Engineer: The target is glutathione S-transferase from Ornithinimicrobiaceae.

Target sequence: MSADGPRPVWHLADRARWEEALTSGSYERSTRGATLAEVGFVHAAYPEQLPGVVAAHYVRETGELVVLEIDVARLGEATPVRVEPGDPDDPEGEHYPHLYGPVPVEAVVRTRPARVERGWLDLGGWEPGPGA

Starting minibinder sequence: MREVTLPFDPDRRAYFAEVSVSPELSDAEIRAIGQRIVEALEELGFDAVAWRDREGSFTVALVRGDLDSDTLTIPLD

In silico complex, binder last:
Amino acid sequence: MSADGPRPVWHLADRARWEEALTSGSYERSTRGATLAEVGFVHAAYPEQLPGVVAAHYVRETGELVVLEIDVARLGEATPVRVEPGDPDDPEGEHYPHLYGPVPVEAVVRTRPARVERGWLDLGGWEPGPGA
Amino acid sequence: MREVTLPFDPDRRAYFAEVSVSPELSDAEIRAIGQRIVEALEELGFDAVAWRDREGSFTVALVRGDLDSDTLTIPLD
């Protein structure tokens, strides 16, 4: 069942942006400081892809982060999911789930705190999200 | 000759290593060792991150986009 169905995807969010989404009901950020409107989709990753994403893009990040576990089935028709190359100029590169629309907070089933300090990724325990 | 060989994961375009740690090391000592390893890898031109998700070891992920090898071997001598 779970191995054959839609896989959960993870998104590494700034804590501040996630807290804003909890107030508004909708997460509309893509990566770092970029908005959904600017990029066109929210960058996401399958769980096994997260360490590579951190190594490539977040080693120097010093702020508080949160891993959002997103239930793809709850995104609905408003946010199609496409599995695409992370770099559009490298079509043979690694493919990631891209979420082409807003993420309602009720699609986030679990969260965990995350922080990178001098190359060490601290992950806290999973906590229930709004969709739990 | 001692060496560490890291297989390349083509789906994630990264090398992964699991580093075994002595049970007498504290969490702070393990974190400091991981941070020093990441710093050394960065001196060699990698982007890297280390973390712990199980007892007895921690994992290091490293990326360098110009590598064309199926494995990366790091001599320990």
């Amino acid at each position: 069942m779970s191995a054959d169905g839609p896989r959960p995807v993870w998104h590494l969010a700034d804590r501040a942006r996630w807290e804003e989404a909890l107030t508004s009901g909708s997460y509309e950020r893509s990566t770092r400081g970029a908005t959904l409107a600017e990029v066109g989709f929210v960058h996401a990753a399958y769980p096994e892809q997260l360490p590579g994403v951190v190594a490539a893009h977040y080693v120097r990040e010093t702020g508080e982060l949160v891993v959002l576990e997103i239930d793809v089935a709850r995104l609905g028709e408003a946010t199609p999911v496409r599995v695409e190359p992370g770099d559009p100029d490298d079509p043979e590169g690694e493919h990631y789930p891209h979420l082409y629309g807003p993420v309602p907070v009720e699609a986030v089933v679990r969260t965990r705190p995350a922080r990178v300090e001098r190359g060490w990724l601290d992950l806290g325990g999973w906590e229930p999200g709004p969709g739990a | 000759m001692r060496e560490v060989t890291l297989p390349f994961d083509p789906d994630r375009r990264a090398y992964f290593a699991e580093v075994s740690v002595s049970p007498e090391l504290s969490d702070a000592e393990i974190r400091a060792i991981g941070q020093r390893i990441v710093e050394a890898l960065e001196e060699l031109g990698f982007d890297a991150v280390a973390w712990r998700d199980r007892e007895g070891s921690f994992t290091v992920a490293l990326v360098r986009g110009d590598l064309d090898s199926d494995t990366l071997t790091i001599p320990l001598d």

Analyst: All structures and binding effects here are computed, and would need experiments to confirm them.

Engineer: What do the binder changes Asp11→Pro, Val38→Tyr, Val49→Ala and Phe58→His together do to target engagement?

Analyst: Predicted engagement is far weaker than for the starting design. There, Val49 sits against target Val54, Ala55 and Leu121, Val38 against target Gly119, and Phe58 against target Trp120, while Asp11 only grazes target Glu94. The variant cannot be placed reliably. Alanine may leave a gap and tyrosine may crowd the interface, but no single change can be blamed.

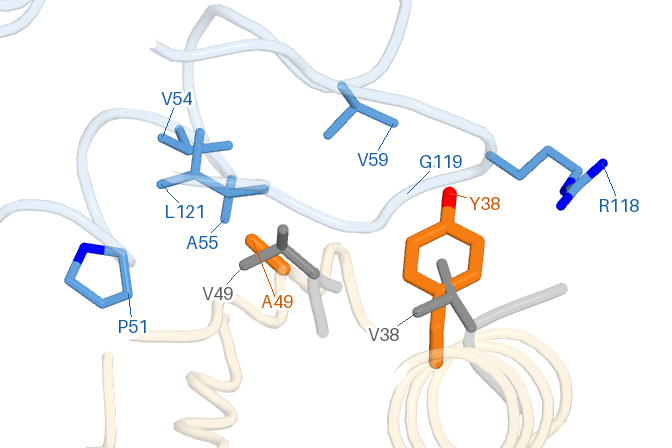
Binder Val49→Ala and Val38→Tyr near target Val54, Ala55, Gly119 and Leu121, with old side chains gray, new ones orange and target residues blue. Only one of the repeated predictions is pictured each time, with dashes for its possible hydrogen bonds; some don't hold up in repeat predictions, and the text doesn't count them.

Engineer: If the Ala50→Gln variant were made, would it lose grip on the target?

Analyst: Yes, its predicted grip loosens greatly. Ala50, in the binder's third strand, forms backbone hydrogen bonds with target Gly119 and Leu121 and rests against target Trp120. With glutamine, no dependable bound structure emerges. The longer side chain probably cannot fit where the backbones pair.

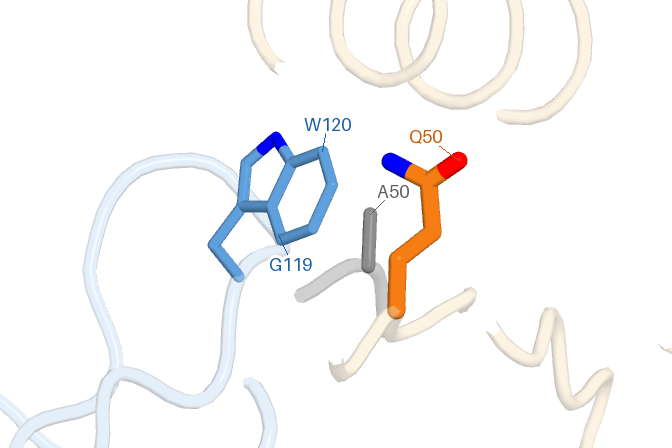
Binder Ala50→Gln beside target Gly119 and Trp120.

Engineer: Does Arg13→Lys retain, exceed or fall short of the binding of the running best?

Analyst: It is predicted to roughly retain it. In this binder loop, arginine lies against target Glu94, whereas lysine forms a salt bridge with target Asp90. Binder Asp47 also gains one with target Arg60. The new pairings bring no clear advantage, so the starting design stays.

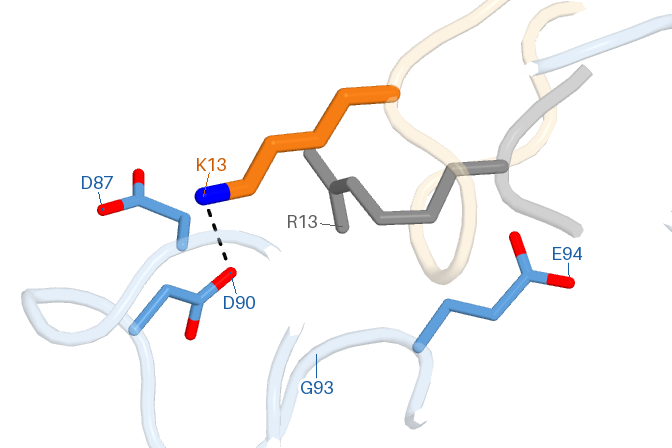
Binder Arg13→Lys near target Asp90 and Glu94.

Engineer: Would Glu39→Trp be an affinity-maturing change?

Analyst: No, computed affinity stays about flat. Glu39, on the binder's first helix, forms a salt bridge with target Arg118, and tryptophan finds no lasting contact. The bridge appears dispensable, perhaps because water competes for both charges.

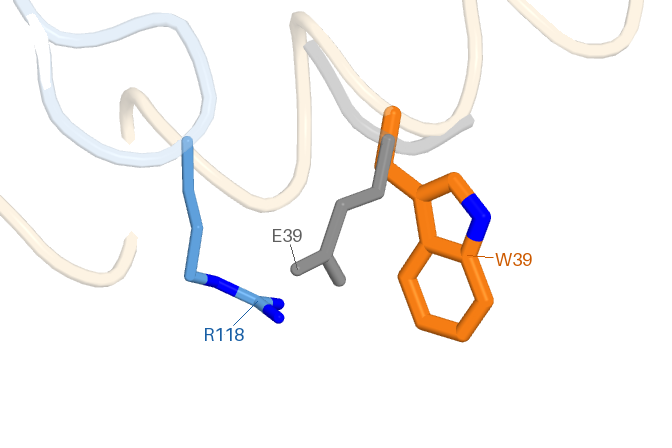
Binder Glu39→Trp near target Arg118.

Engineer: Is a variant with Asp47→Ile, Ala48→Pro, Arg52→Gln and Phe58→Ser tighter or looser than the running best?

Analyst: Far looser, by prediction, with no reliable placement. Binder Asp47 and Ala48 only skim the surface around target Ala55, while binder Arg52 and Phe58 lean on target Trp120. Proline could distort the pairing strand and serine gives up an aromatic ring, but their effects are not separated here.

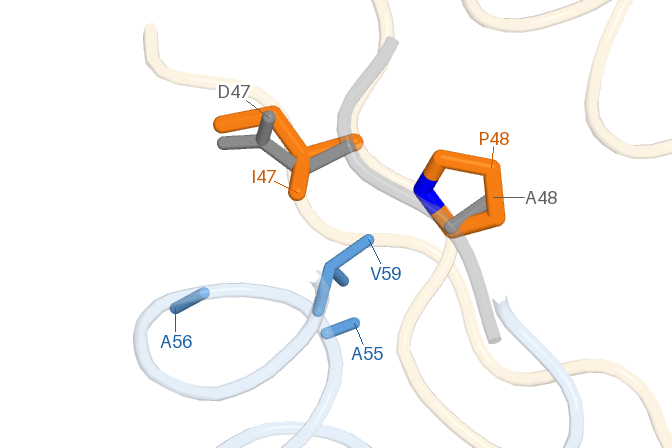
Binder Asp47→Ile and Ala48→Pro near target Ala55, Ala56 and Val59, with the variant laid onto the earlier design's pose.

Engineer: Does Arg31→Asn leave binding unchanged?

Analyst: No, predicted binding goes down. From the binder's first helix, Arg31 forms salt bridges with target Glu117 and Asp122 and touches target Trp120. The short, neutral asparagine keeps only the tryptophan contact. Losing the bridges seems to outweigh both relief from the like charge of target Arg115 and a new hydrogen bond between binder Gln35 and target Arg118.

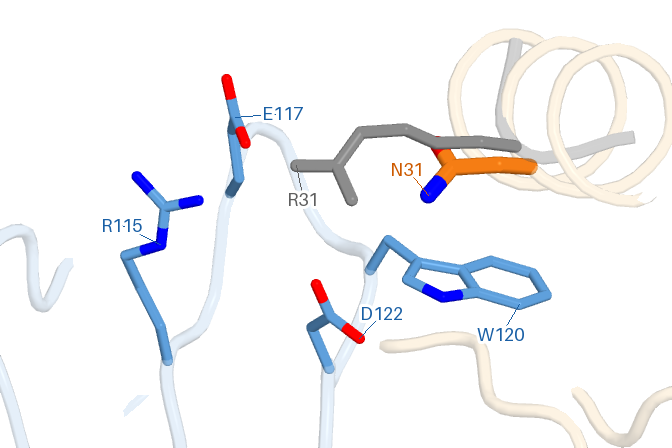
Binder Arg31→Asn among target Arg115, Glu117, Trp120 and Asp122.

Engineer: Predict the consequence of Trp51→Tyr for target engagement.

Analyst: Stronger engagement is expected, and this variant becomes the running best. Either ring, on the binder's third strand, contacts target Pro51 and Leu121. Binder Val49 now reaches target Pro51 too, while binder Glu39 loses its bridge to target Arg118. The smaller ring may let the strand settle more snugly.

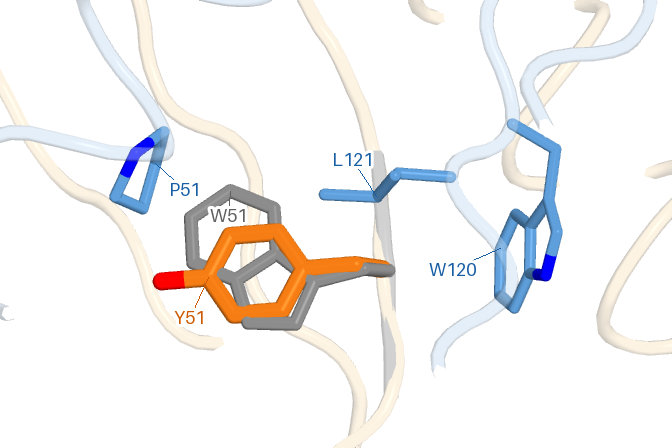
Binder Trp51→Tyr beside target Pro51, Trp120 and Leu121.

Engineer: With Tyr51 carried forward, would Val63→Tyr cost the binder any grip?

Analyst: No, its modelled grip stays about the same. In the running best, Val63 on the fourth strand touches target Gly52. Tyrosine adds a hydrogen bond to that residue's backbone and reaches target Pro51 and Ala55. Binder Asp47 also meets target Ala55, but binder Val49 loses target Leu121. The gains and loss may cancel, and valine stays.

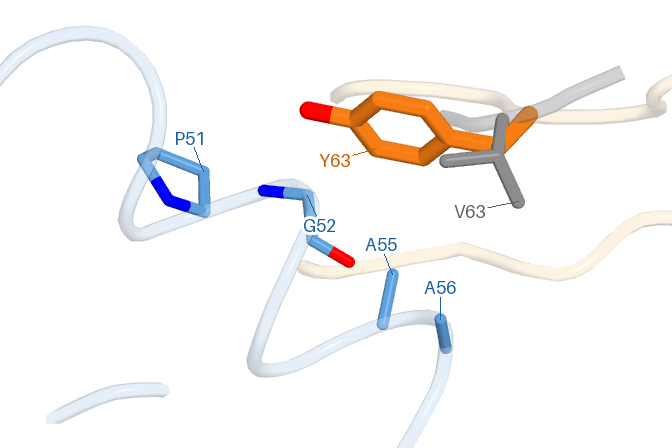
Binder Val63→Tyr near target Pro51, Gly52 and Ala55.

Engineer: Does the Ile30→Tyr variant match, exceed or fall short of the running best?

Analyst: Its predicted binding falls short. Either residue on the binder's first helix only brushes target Trp120, so the contacts do not explain the drop.

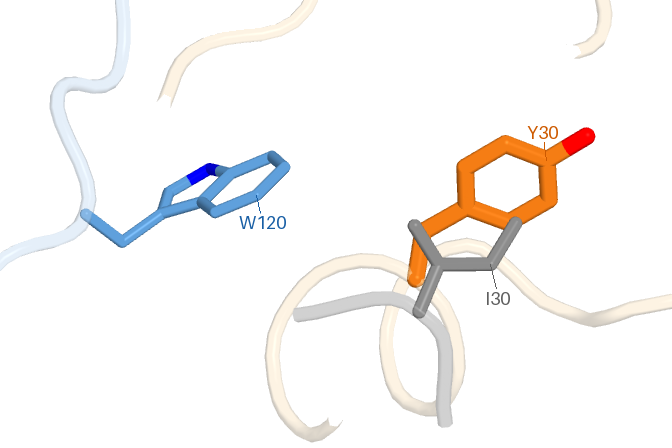
Binder Ile30→Tyr near target Trp120.

Engineer: Would Glu39→Lys, Asp47→Gly, Tyr51→Arg and Val63→Ile together mature affinity?

Analyst: No, they sharply erode predicted affinity. Binder Arg51 keeps target Leu121 but trades target Pro51 for Leu123. Binder Ile63 extends from target Gly52 to Ala55 and Ala56, binder positions 39 and 47 still make little or no contact, and binder Arg12 leaves target Glu48. Replacing a ring with a charge on a nonpolar patch is a plausible cost, as is a flexible glycine in the strand, but neither is isolated.

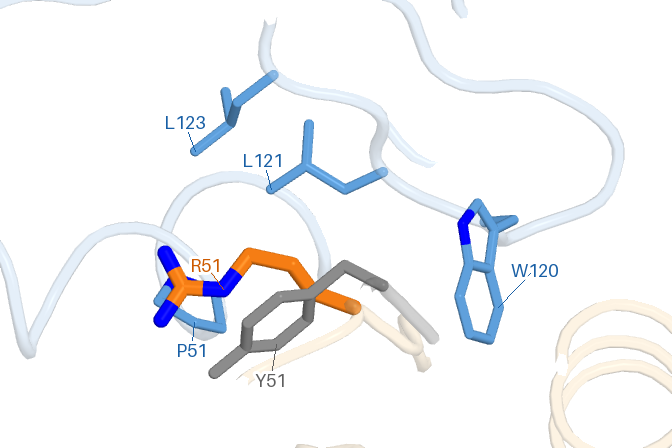
Binder Tyr51→Arg near target Pro51, Leu121 and Leu123.

Engineer: Do Arg12→Lys, Gln35→Met, Val49→Gln and Ala50→Val make a tighter or a looser binder?

Analyst: A much looser one is predicted, without a trustworthy bound arrangement. In the running best, Arg12 touches target Glu48, Gln35 hydrogen-bonds to the backbone of target Glu117, and Val49 and Ala50 seat the third strand. A polar side chain among nonpolar neighbours, a branched one at the backbone pairing and methionine's lack of an amide could all contribute.

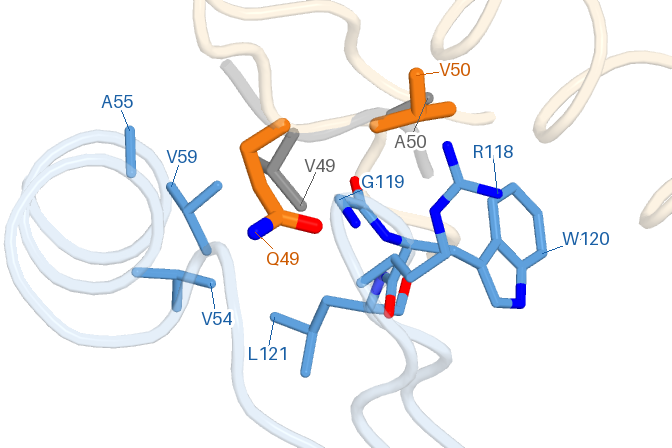
Binder Val49→Gln and Ala50→Val near target Val54, Ala55, Gly119, Trp120 and Leu121.

Engineer: Does Arg52→Gln alone leave binding unchanged?

Analyst: Yes, computed binding is essentially unchanged, and arginine stays. Both side chains rest on target Trp120 from this binder loop, so the charge seems unnecessary. That suggests the earlier variant containing this change suffers mainly from its other changes.

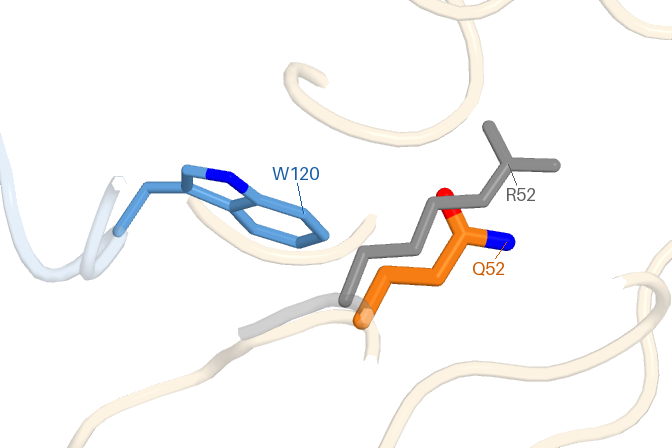
Binder Arg52→Gln beside target Trp120.

Engineer: What consequence does Pro7→Asp have for engagement?

Analyst: Predicted engagement is stronger, making this the running best. Neither residue has a persistent target contact, so the interface offers no explanation. Position 7 lies in the binder's first strand, where removing proline might favor a more regular backbone.

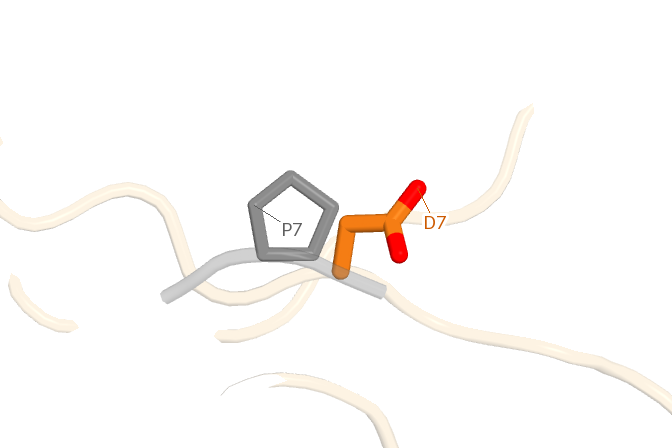
Binder Pro7→Asp, with no target residue close enough to be drawn.

Engineer: Keeping Asp7, would the binder lose grip with Arg13→Glu, Ala14→Pro, Leu62→Ala and Asp66→Pro?

Analyst: No, its predicted grip tightens, and all four changes carry forward. In the binder's loop, Pro14 meets target Gly52 where alanine has no lasting contact, and Glu13 only grazes target Glu94, which arginine lies against. Binder positions 62 and 66 stay off the interface. Binder Asp47 gains target Val59, binder Ala61 gains target Pro51, binder Val63 shifts from target Gly52 to Ala55, and binder Arg12 leaves target Glu48. The set may seat the binder better along the target helix, though no one change can take the credit.

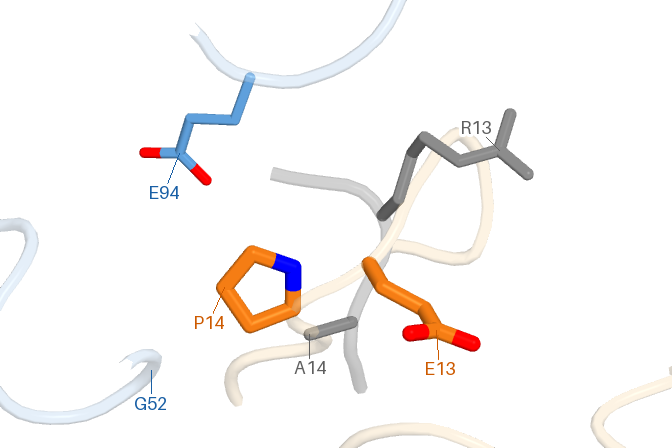
Binder Arg13→Glu and Ala14→Pro near target Gly52 and Glu94, with the old binder laid onto the new pose.

Engineer: Does Arg12→Lys alone retain, exceed or fall short of that binding?

Analyst: It roughly retains it in the predictions, so arginine stays. Binder Arg12 now forms a salt bridge with target Asp90 and lies against target Glu92, hydrogen-bonding to its backbone. Lysine holds none of these, while binder Phe16 gains contact with target Pro51. Either the loop contacts add little or the new contact compensates.

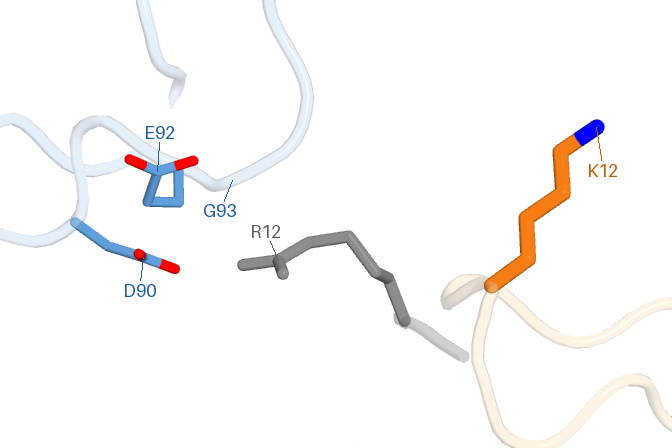
Binder Arg12→Lys near target Asp90, Glu92 and Gly93.

Engineer: Would Pro14→Ala, Gly34→Lys, Gln35→Phe and Asp47→Tyr count as affinity-maturing?

Analyst: No, computed affinity drops steeply, and the variant has no convincing placement. In the running best, Pro14 touches target Gly52, Asp47 touches target Val59, Gly34 skims target Trp120, and Gln35 hydrogen-bonds to target Glu117 and Arg118. Phenylalanine's side chain cannot make those bonds, and the three larger residues may crowd the interface, but their shares are unknown.

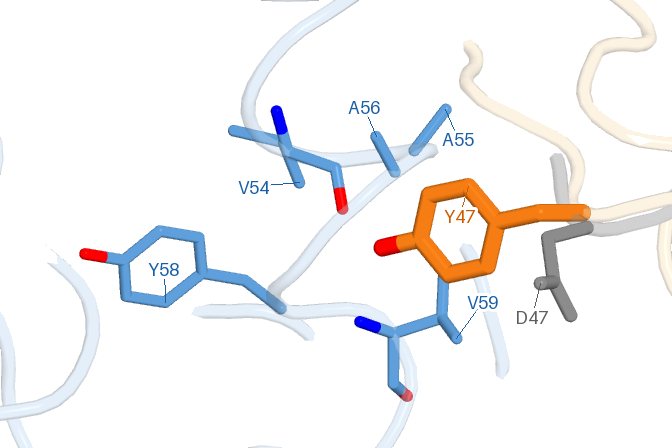
Binder Asp47→Tyr near target Ala55, Ala56 and Val59, with the variant laid onto the earlier design's pose.

Engineer: Which design ranks best overall?

Analyst: The one combining Trp51→Tyr, Pro7→Asp, Arg13→Glu, Ala14→Pro, Leu62→Ala and Asp66→Pro. Its predicted binding is far better than the start's, and its interface is modelled with confidence.

Final sequence: MREVTLDFDPDREPYFAEVSVSPELSDAEIRAIGQRIVEALEELGFDAVAYRDREGSFTVAAVRGPLDSDTLTIPLD

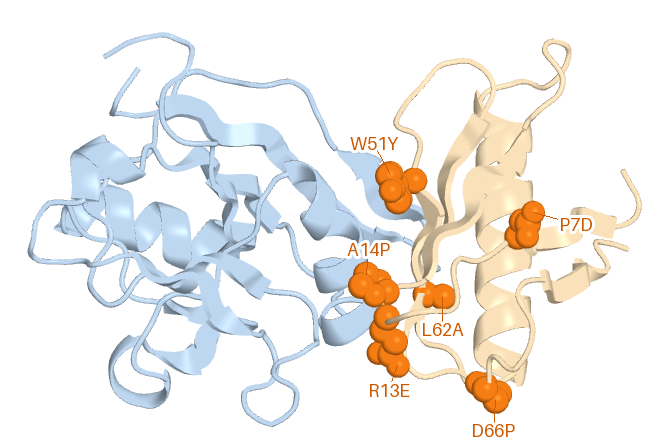
The whole final complex, with the target pale blue, the binder pale orange and side chains that differ from the start as orange spheres.

Engineer: What does this target want from a binder?

Analyst: The predictions favor a strand that pairs with the backbone of target Gly119 and Leu121, with a small residue such as alanine at binder position 50. Beside it, the binder's nonpolar Val49 and aromatic Tyr51 cover the patch formed by target Pro51, Val54, Ala55 and Leu121, with tyrosine preferred over tryptophan. On the binder's helix, they favor a long, positive side chain at 31 to reach target Glu117 and Asp122.

The best design also keeps Gln35 for hydrogen bonds, Val38 against target Gly119 and Phe58 against target Trp120, though these, like Val49, are only changed in groups. Binder Asp7 and the set containing Pro14 are favored too, while binder positions 12, 13, 39, 52 and 63 tolerate the single changes tried.

The predictions disfavor glutamine at binder position 50, asparagine at 31 and tyrosine at 30. Less certainly, they argue against proline in the pairing strand, polar or charged replacements facing the nonpolar patch, and added bulk at binder positions 34, 35 and 38.